The binder covered a largely helical surface near the N-terminus of the target, where exposed isoleucine and aromatic side chains lay among charged residues. The target was a Photobacterium protein annotated as Regulator, possibly represented by just one domain, and the binder was an 82-residue helical minibinder. All structures and effects on binding were computed with a model rather than measured.

Target sequence: MNKINKKRRITDNEIFRFYTCNLTVEMTAKLCFKTPKTVLQWDKGKTIPPICRRLMKMYAYRDLSPLDDDWQGWKITKGKLTTPDGWPLTPNRIIMGNDLIEIGATDELRFQREVLRTARMLKKLK

Starting binder sequence: GPERREVEALAARIRTQARAMAGRAQRRGNKENVDFLRRFIDNMENRVAEQPTLKDQIKALRHKLRMLDKVLRGIAASEAAQ

The two are predicted to dock like this:
Amino acid sequence: MNKINKKRRITDNEIFRFYTCNLTVEMTAKLCFKTPKTVLQWDKGKTIPPICRRLMKMYAYRDLSPLDDDWQGWKITKGKLTTPDGWPLTPNRIIMGNDLIEIGATDELRFQREVLRTARMLKKLK
Amino acid sequence: GPERREVEALAARIRTQARAMAGRAQRRGNKENVDFLRRFIDNMENRVAEQPTLKDQIKALRHKLRMLDKVLRGIAASEAAQ
Repeated sequence: MNKINKKRRITDNEIFRFYTCNLTVEMTAKLCFKTPKTVLQWDKGKTIPPICRRLMKMYAYRDLSPLDDDWQGWKITKGKLTTPDGWPLTPNRIIMGNDLIEIGATDELRFQREVLRTARMLKKLK
Repeated sequence: GPERREVEALAARIRTQARAMAGRAQRRGNKENVDFLRRFIDNMENRVAEQPTLKDQIKALRHKLRMLDKVLRGIAASEAAQ
């Protein structure tokens, strides 16, 4: 019977941790109050404790990117939706921005968006 | 028969998608993703070969395809963050 290289086995747990939740072994251990060795055993197929799996999913939901590629870099903290550029958006600012689009100020809004994009890029260069 | 054709089609689909993403990962210099996607193909081949019937092979391949979809989405998400 040939020995199977354990690093060649791919489990649903490894994919859940690394690709679904975007968590390294060390970050998972820190998040779940476990050792990296324990997390590696989960990767090999050992059942992830339900509380740890819930913590990992809650971490993934704080990072919106696993839900849709368009949400790369977006995060939710303390009632604000933070853009990839680091701009915190309150619910009221998001609603007001959508309201401006809905009233049909298309060309003016497009010009304003270009100015804001340029300003954000200049701020990042500082 | 039809089951064998489905096994071959599912396996080919997995190989094609995984190899395409591995090529993209290699052009971007992401050795970890290249290594993982090559492991994924090998793992898929071994798991399918272990199955006793064609129906079990189809079930295994459909599971691997769902796993691959999660991997590809995760890689795409990570690349967009750069």

The starting binder met the target with helices 2 and 3. Its hydrophobic side chains rested mainly on target Ile10, Ile15 and Tyr19, while its Arg39 and Glu50 formed salt bridges with target Glu14 and Arg9, respectively.

## Mutant 1: F40H

F40H, in helix 2, was predicted to impair binding severely. Binder Phe40 had rested against target Ile10, whereas the mutant could not be placed reliably on the target. The smaller, more polar histidine was probably a poor partner for an aliphatic side chain. The starting design was retained.

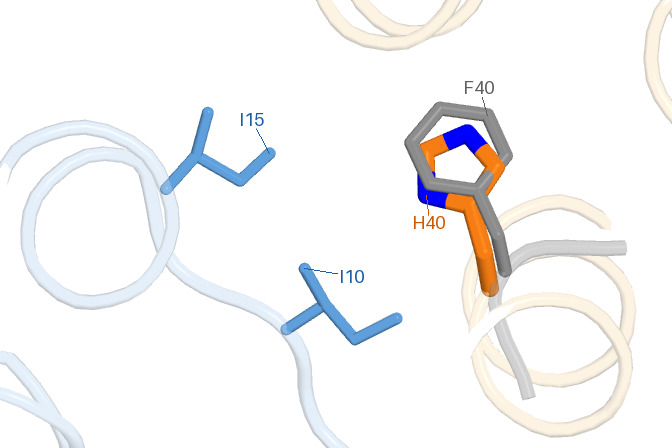
F40H beside target Ile10 and Ile15, with the old side chain gray, the new one orange and target residues blue. These views use one predicted model apiece and draw its polar contacts as dashes; a bond that most other predictions lack is treated as absent in the text.

## Mutant 2: N43E

With N43E in helix 2, the modelled interaction became much stronger. Asparagine had contacted target Ile10, and glutamate also reached Arg9; elsewhere, binder Ala81 gained a contact with target Lys78. A negative charge plausibly suited this arginine-bearing loop, although no salt bridge appeared at position 43. This mutant became the best design so far.

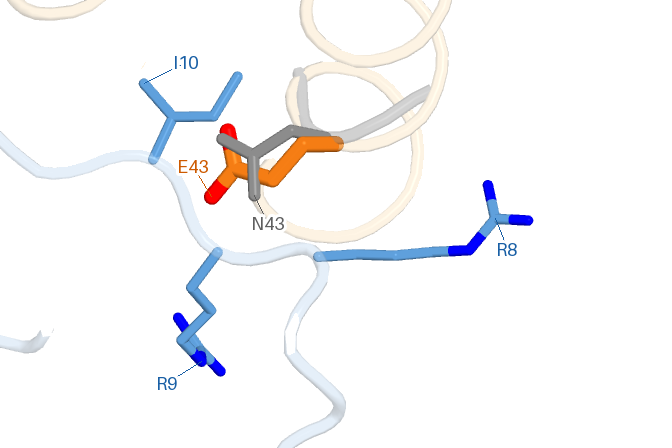
N43E with target Arg8, Arg9 and Ile10.

## Mutant 3: E43D

Shortening the same side chain through E43D gave a better predicted binder still. Aspartate gave up the contact with target Arg9 but stayed against Ile10 and formed a hydrogen bond to its backbone. The shorter acid may have positioned its carboxylate better while preserving the charge. The change was carried forward.

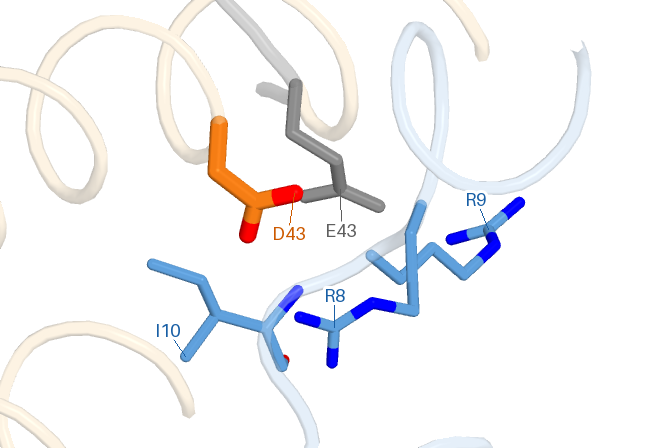
E43D alongside target Arg8, Arg9 and Ile10.

## Mutant 4: R38E

The charge reversal R38E in helix 2 left predicted binding about the same. Neither side chain made a persistent contact with the target, which probably explained the tolerance. Arg38 was kept.

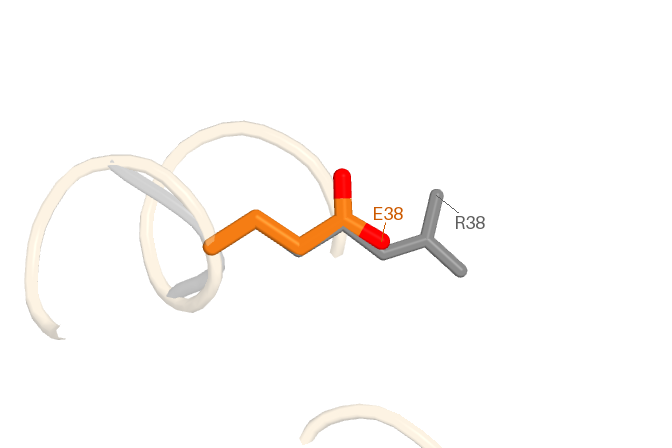
R38E, with no target residue near enough to be drawn.

## Mutant 5: F36L and A80L

When F36L in helix 2 was combined with A80L in helix 3, the modelled interface deteriorated sharply. In the best design so far, Phe36 lay against target Ile10, Ile15 and Tyr19, while Ala80 had no consistent partner. The mutant had no dependable binding geometry and was discarded. Loss of the broad aromatic ring seemed the likelier cause, but the changes were not tested separately.

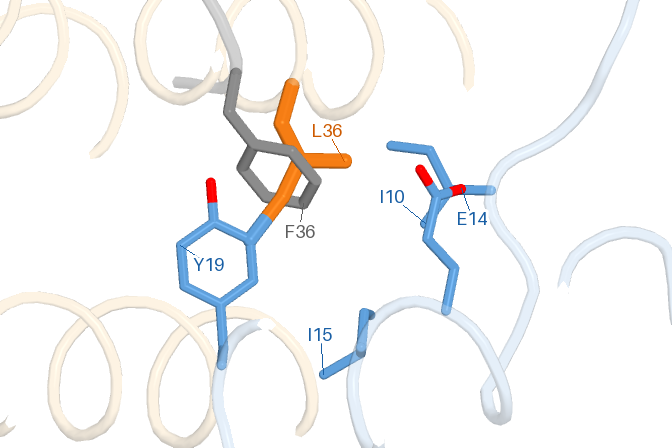
F36L among target Ile10, Glu14, Ile15 and Tyr19.

## Mutant 6: V71I and S78N

V71I and S78N, both in helix 3, made little difference to the modelled interaction. Isoleucine covered target Ile15 and Tyr19 as valine had. Unlike the disengaged serine, Asn78 touched and hydrogen-bonded to target Asn22, and binder Arg39 gained a hydrogen bond to the backbone of target Arg9. Such bonds may merely have replaced bonds to water. Neither change was adopted.

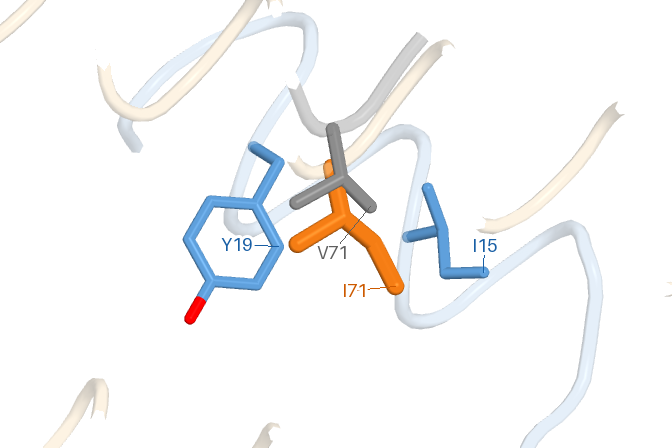
V71I next to target Ile15 and Tyr19.

## Mutant 7: E32V and S78Q

Together, E32V in helix 2 and S78Q in helix 3 were predicted to improve binding. Valine preserved the contact with target Phe18, offering its ring a nonpolar neighbour in place of a charged one. Gln78 grazed target Phe18, Tyr19 and Asn22, where serine had made no lasting contact. Either change could have supplied the benefit, and both entered the best design so far.

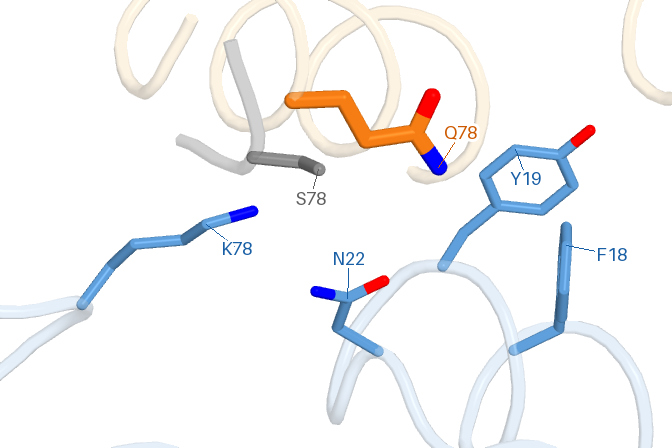
S78Q with target Phe18, Tyr19, Asn22 and Lys78.

## Mutant 8: N33P

N33P, in helix 2, produced a poorer predicted binder. Asn33 had leaned on target Tyr19 and hydrogen-bonded to it, whereas proline scarcely reached it. The lost bond and proline's tendency to distort helices may both have contributed. Firmer contacts from binder Gln78 to target Phe18, Tyr19 and Asn22 did not compensate, and Asn33 stayed.

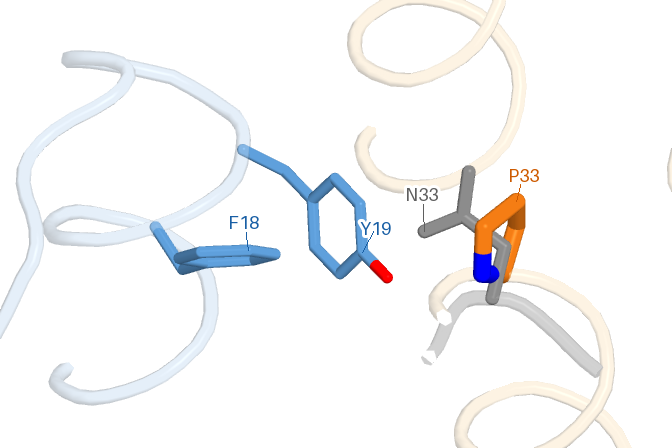
N33P beside target Phe18 and Tyr19.

## Mutant 9: F40P

The modelled interaction became far weaker with F40P. No credible arrangement replaced the one in which binder Phe40 met target Ile10. Proline removed the aromatic surface and, lacking a backbone amide hydrogen, probably also disturbed helix 2. The change was dropped.

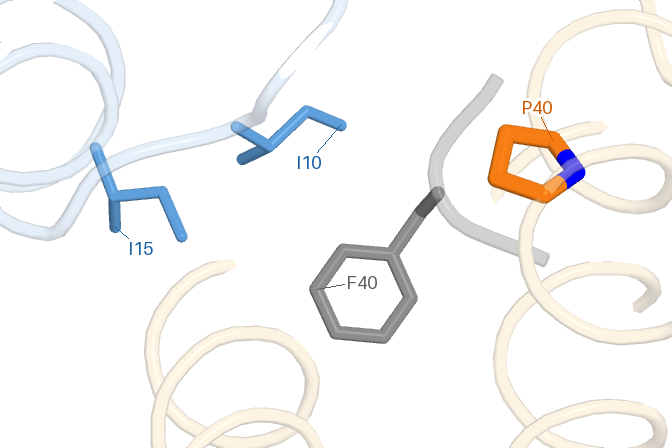
F40P near target Ile10 and Ile15.

## Mutant 10: M21Q and H63K

Predicted binding was essentially unchanged by M21Q in helix 1 with H63K in helix 3. Position 21 had no regular target partner in either form. His63 had hydrogen-bonded to target Asp12, while lysine only brushed it despite its complementary charge, suggesting that this bond contributed little. The pair was not retained.

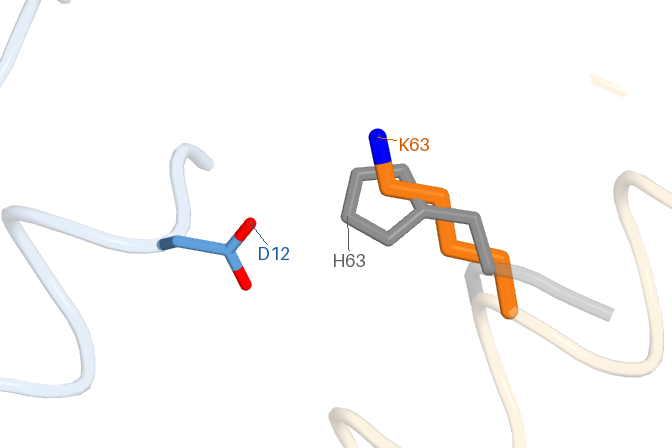
H63K with target Asp12.

## Mutant 11: G74I

G74I, in helix 3, made a much poorer predicted binder. Gly74 had lightly touched target Tyr19, and with isoleucine the binder's placement became uncertain. A bulky, branched side chain probably prevented the helix from approaching so closely. Glycine was kept.

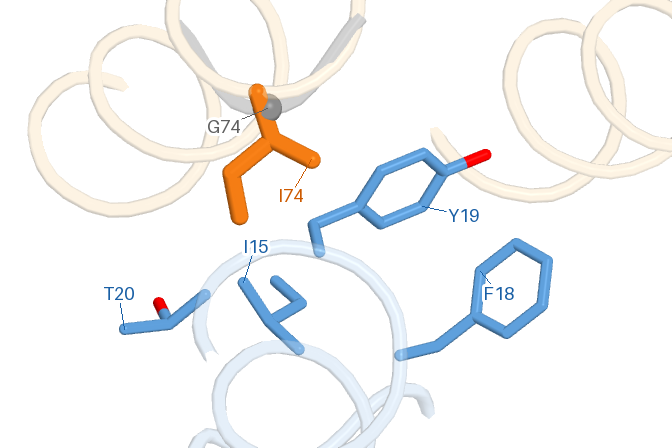
G74I among target Ile15, Phe18, Tyr19 and Thr20.

## Mutant 12: D43L and K64L

Introducing D43L in helix 2 and K64L in helix 3 greatly weakened the modelled interaction. Asp43 had contacted target Arg9 and Ile10 and hydrogen-bonded to the latter's backbone, while Lys64 had only skimmed Ile10. The mutant yielded no reliable complex and was set aside. Leucine's inability to supply the charge or hydrogen bond fitted the earlier results at position 43, although K64L may also have contributed.

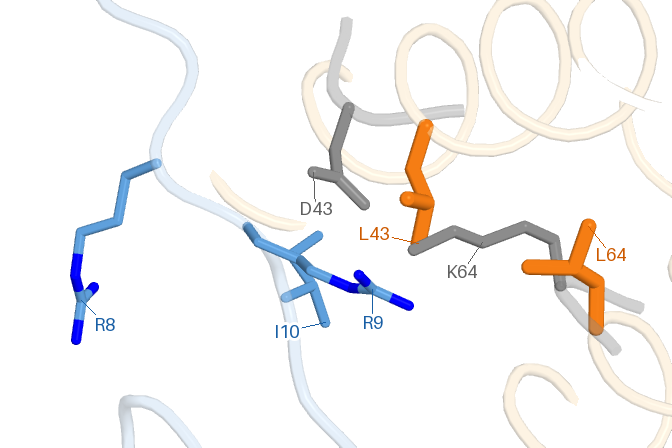
D43L and K64L with target Arg8, Arg9 and Ile10.

## Mutant 13: N33Y and R39E

The modelled interface deteriorated with N33Y and R39E, both in helix 2. Tyr33 still lay against target Tyr19, but without the hydrogen bond. Arg39 had bridged to target Glu14, touched Ile10 and bonded to the Arg9 backbone; glutamate exchanged these for a salt bridge with target Arg8. The losses apparently outweighed that bridge and a new hydrogen bond from binder Gln78 to target Asn22. Neither change was tested alone or carried forward.

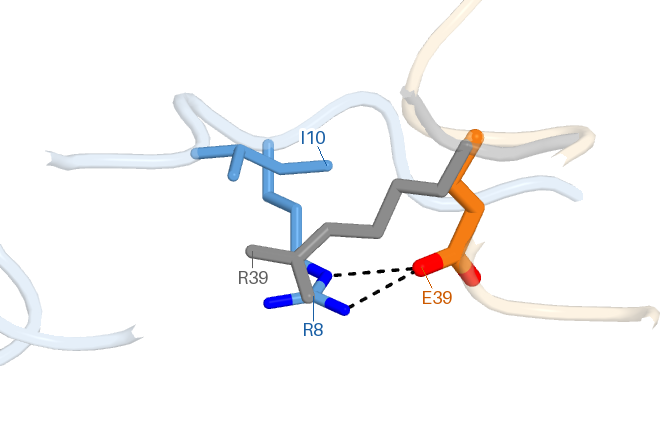
R39E beside target Arg8 and Ile10.

## Mutant 14: A20G

A20G, in helix 1, had no appreciable effect on predicted binding. Neither residue engaged the target consistently, and glycine's lower helix propensity seemed to cost little at the interface. Ala20 remained.

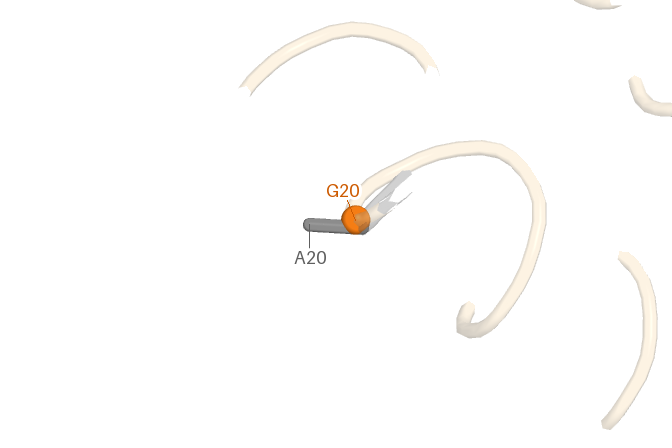
A20G, with no target residue within drawing distance.

## Mutant 15: F40H

F40H, now applied to the design carrying Val32, Asp43 and Gln78, was again predicted to impair binding severely. Phe40 had still rested on target Ile10, and histidine again left the complex poorly defined. The intervening changes had apparently not relieved the need for a nonpolar ring here, and Phe40 was retained.

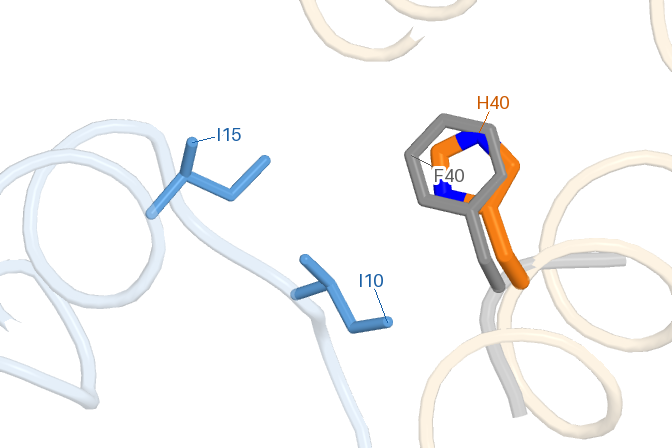
F40H alongside target Ile10 and Ile15.

## Mutant 16: K70R

The modelled interaction held roughly steady with K70R in helix 3. Lysine had made glancing contact with target Ile15 and Tyr19, whereas arginine settled against Ile15 and formed a salt bridge with target Asp12. These added contacts did not explain the neutral result, and the change was not kept.

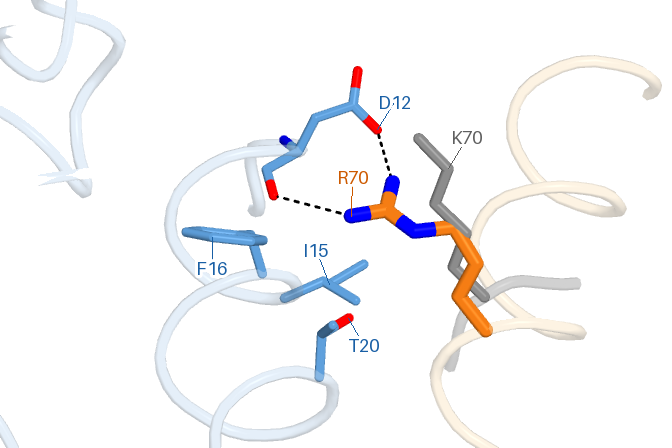
K70R with target Asp12, Ile15, Phe16 and Thr20.

## Mutant 17: R47Q

R47Q, in helix 2, gave a comparable predicted binder. Glutamine maintained contact with target Arg9 while removing a positive charge close to it, and binder Asp43 gained a salt bridge with that arginine. Solvent screening may have limited the value of this electrostatic relief. Arg47 stayed in place.

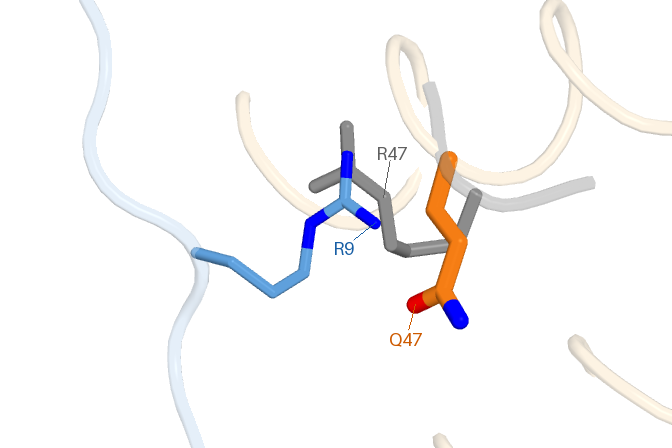
R47Q next to target Arg9.

## The final design and the target's preferences

Mutant 7 was the best design overall. It differed from the start by E32V, N43D and S78Q, and was a far better predicted binder with a confidently modelled interface.

Final binder sequence: GPERREVEALAARIRTQARAMAGRAQRRGNKVNVDFLRRFIDDMENRVAEQPTLKDQIKALRHKLRMLDKVLRGIAAQEAAQ

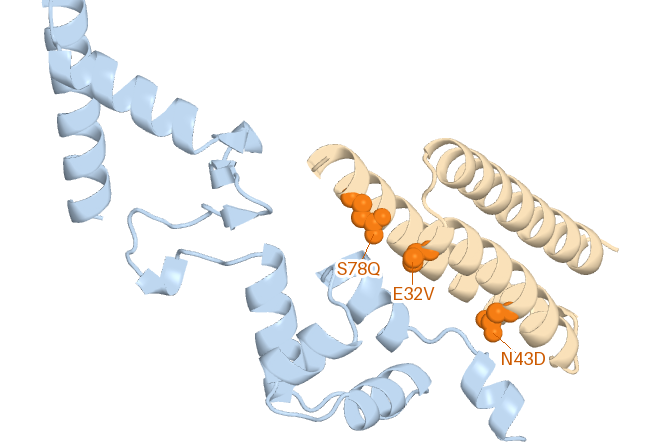
The whole final complex, with the target pale blue, the binder pale orange and side chains that differ from the start as orange spheres.

The predictions favored nonpolar cover for target Ile10, Ile15 and Tyr19, supplied by binder Phe36, Phe40, Met67, Val71 and Ile75. Support was clearest for phenylalanine at position 40, came from a paired change at 36, and rested on contacts alone at 67 and 75. Around this core they favored an acid at binder position 43, preferably aspartate, facing the target's Arg9–Ile10 loop, and a hydrogen-bonding asparagine at 33 beside target Tyr19. Paired changes also supported arginine at 39 opposite target Glu14, and valine at 32 together with glutamine at 78 near target Phe18.

Extra peripheral polar contacts did not reliably help. The predictions argued against proline at the helix 2 interface, histidine at 40 and, less certainly, leucine at 36 or 43. They also disfavored bulk at 74, where glycine appeared to let helix 3 lie close to target Tyr19.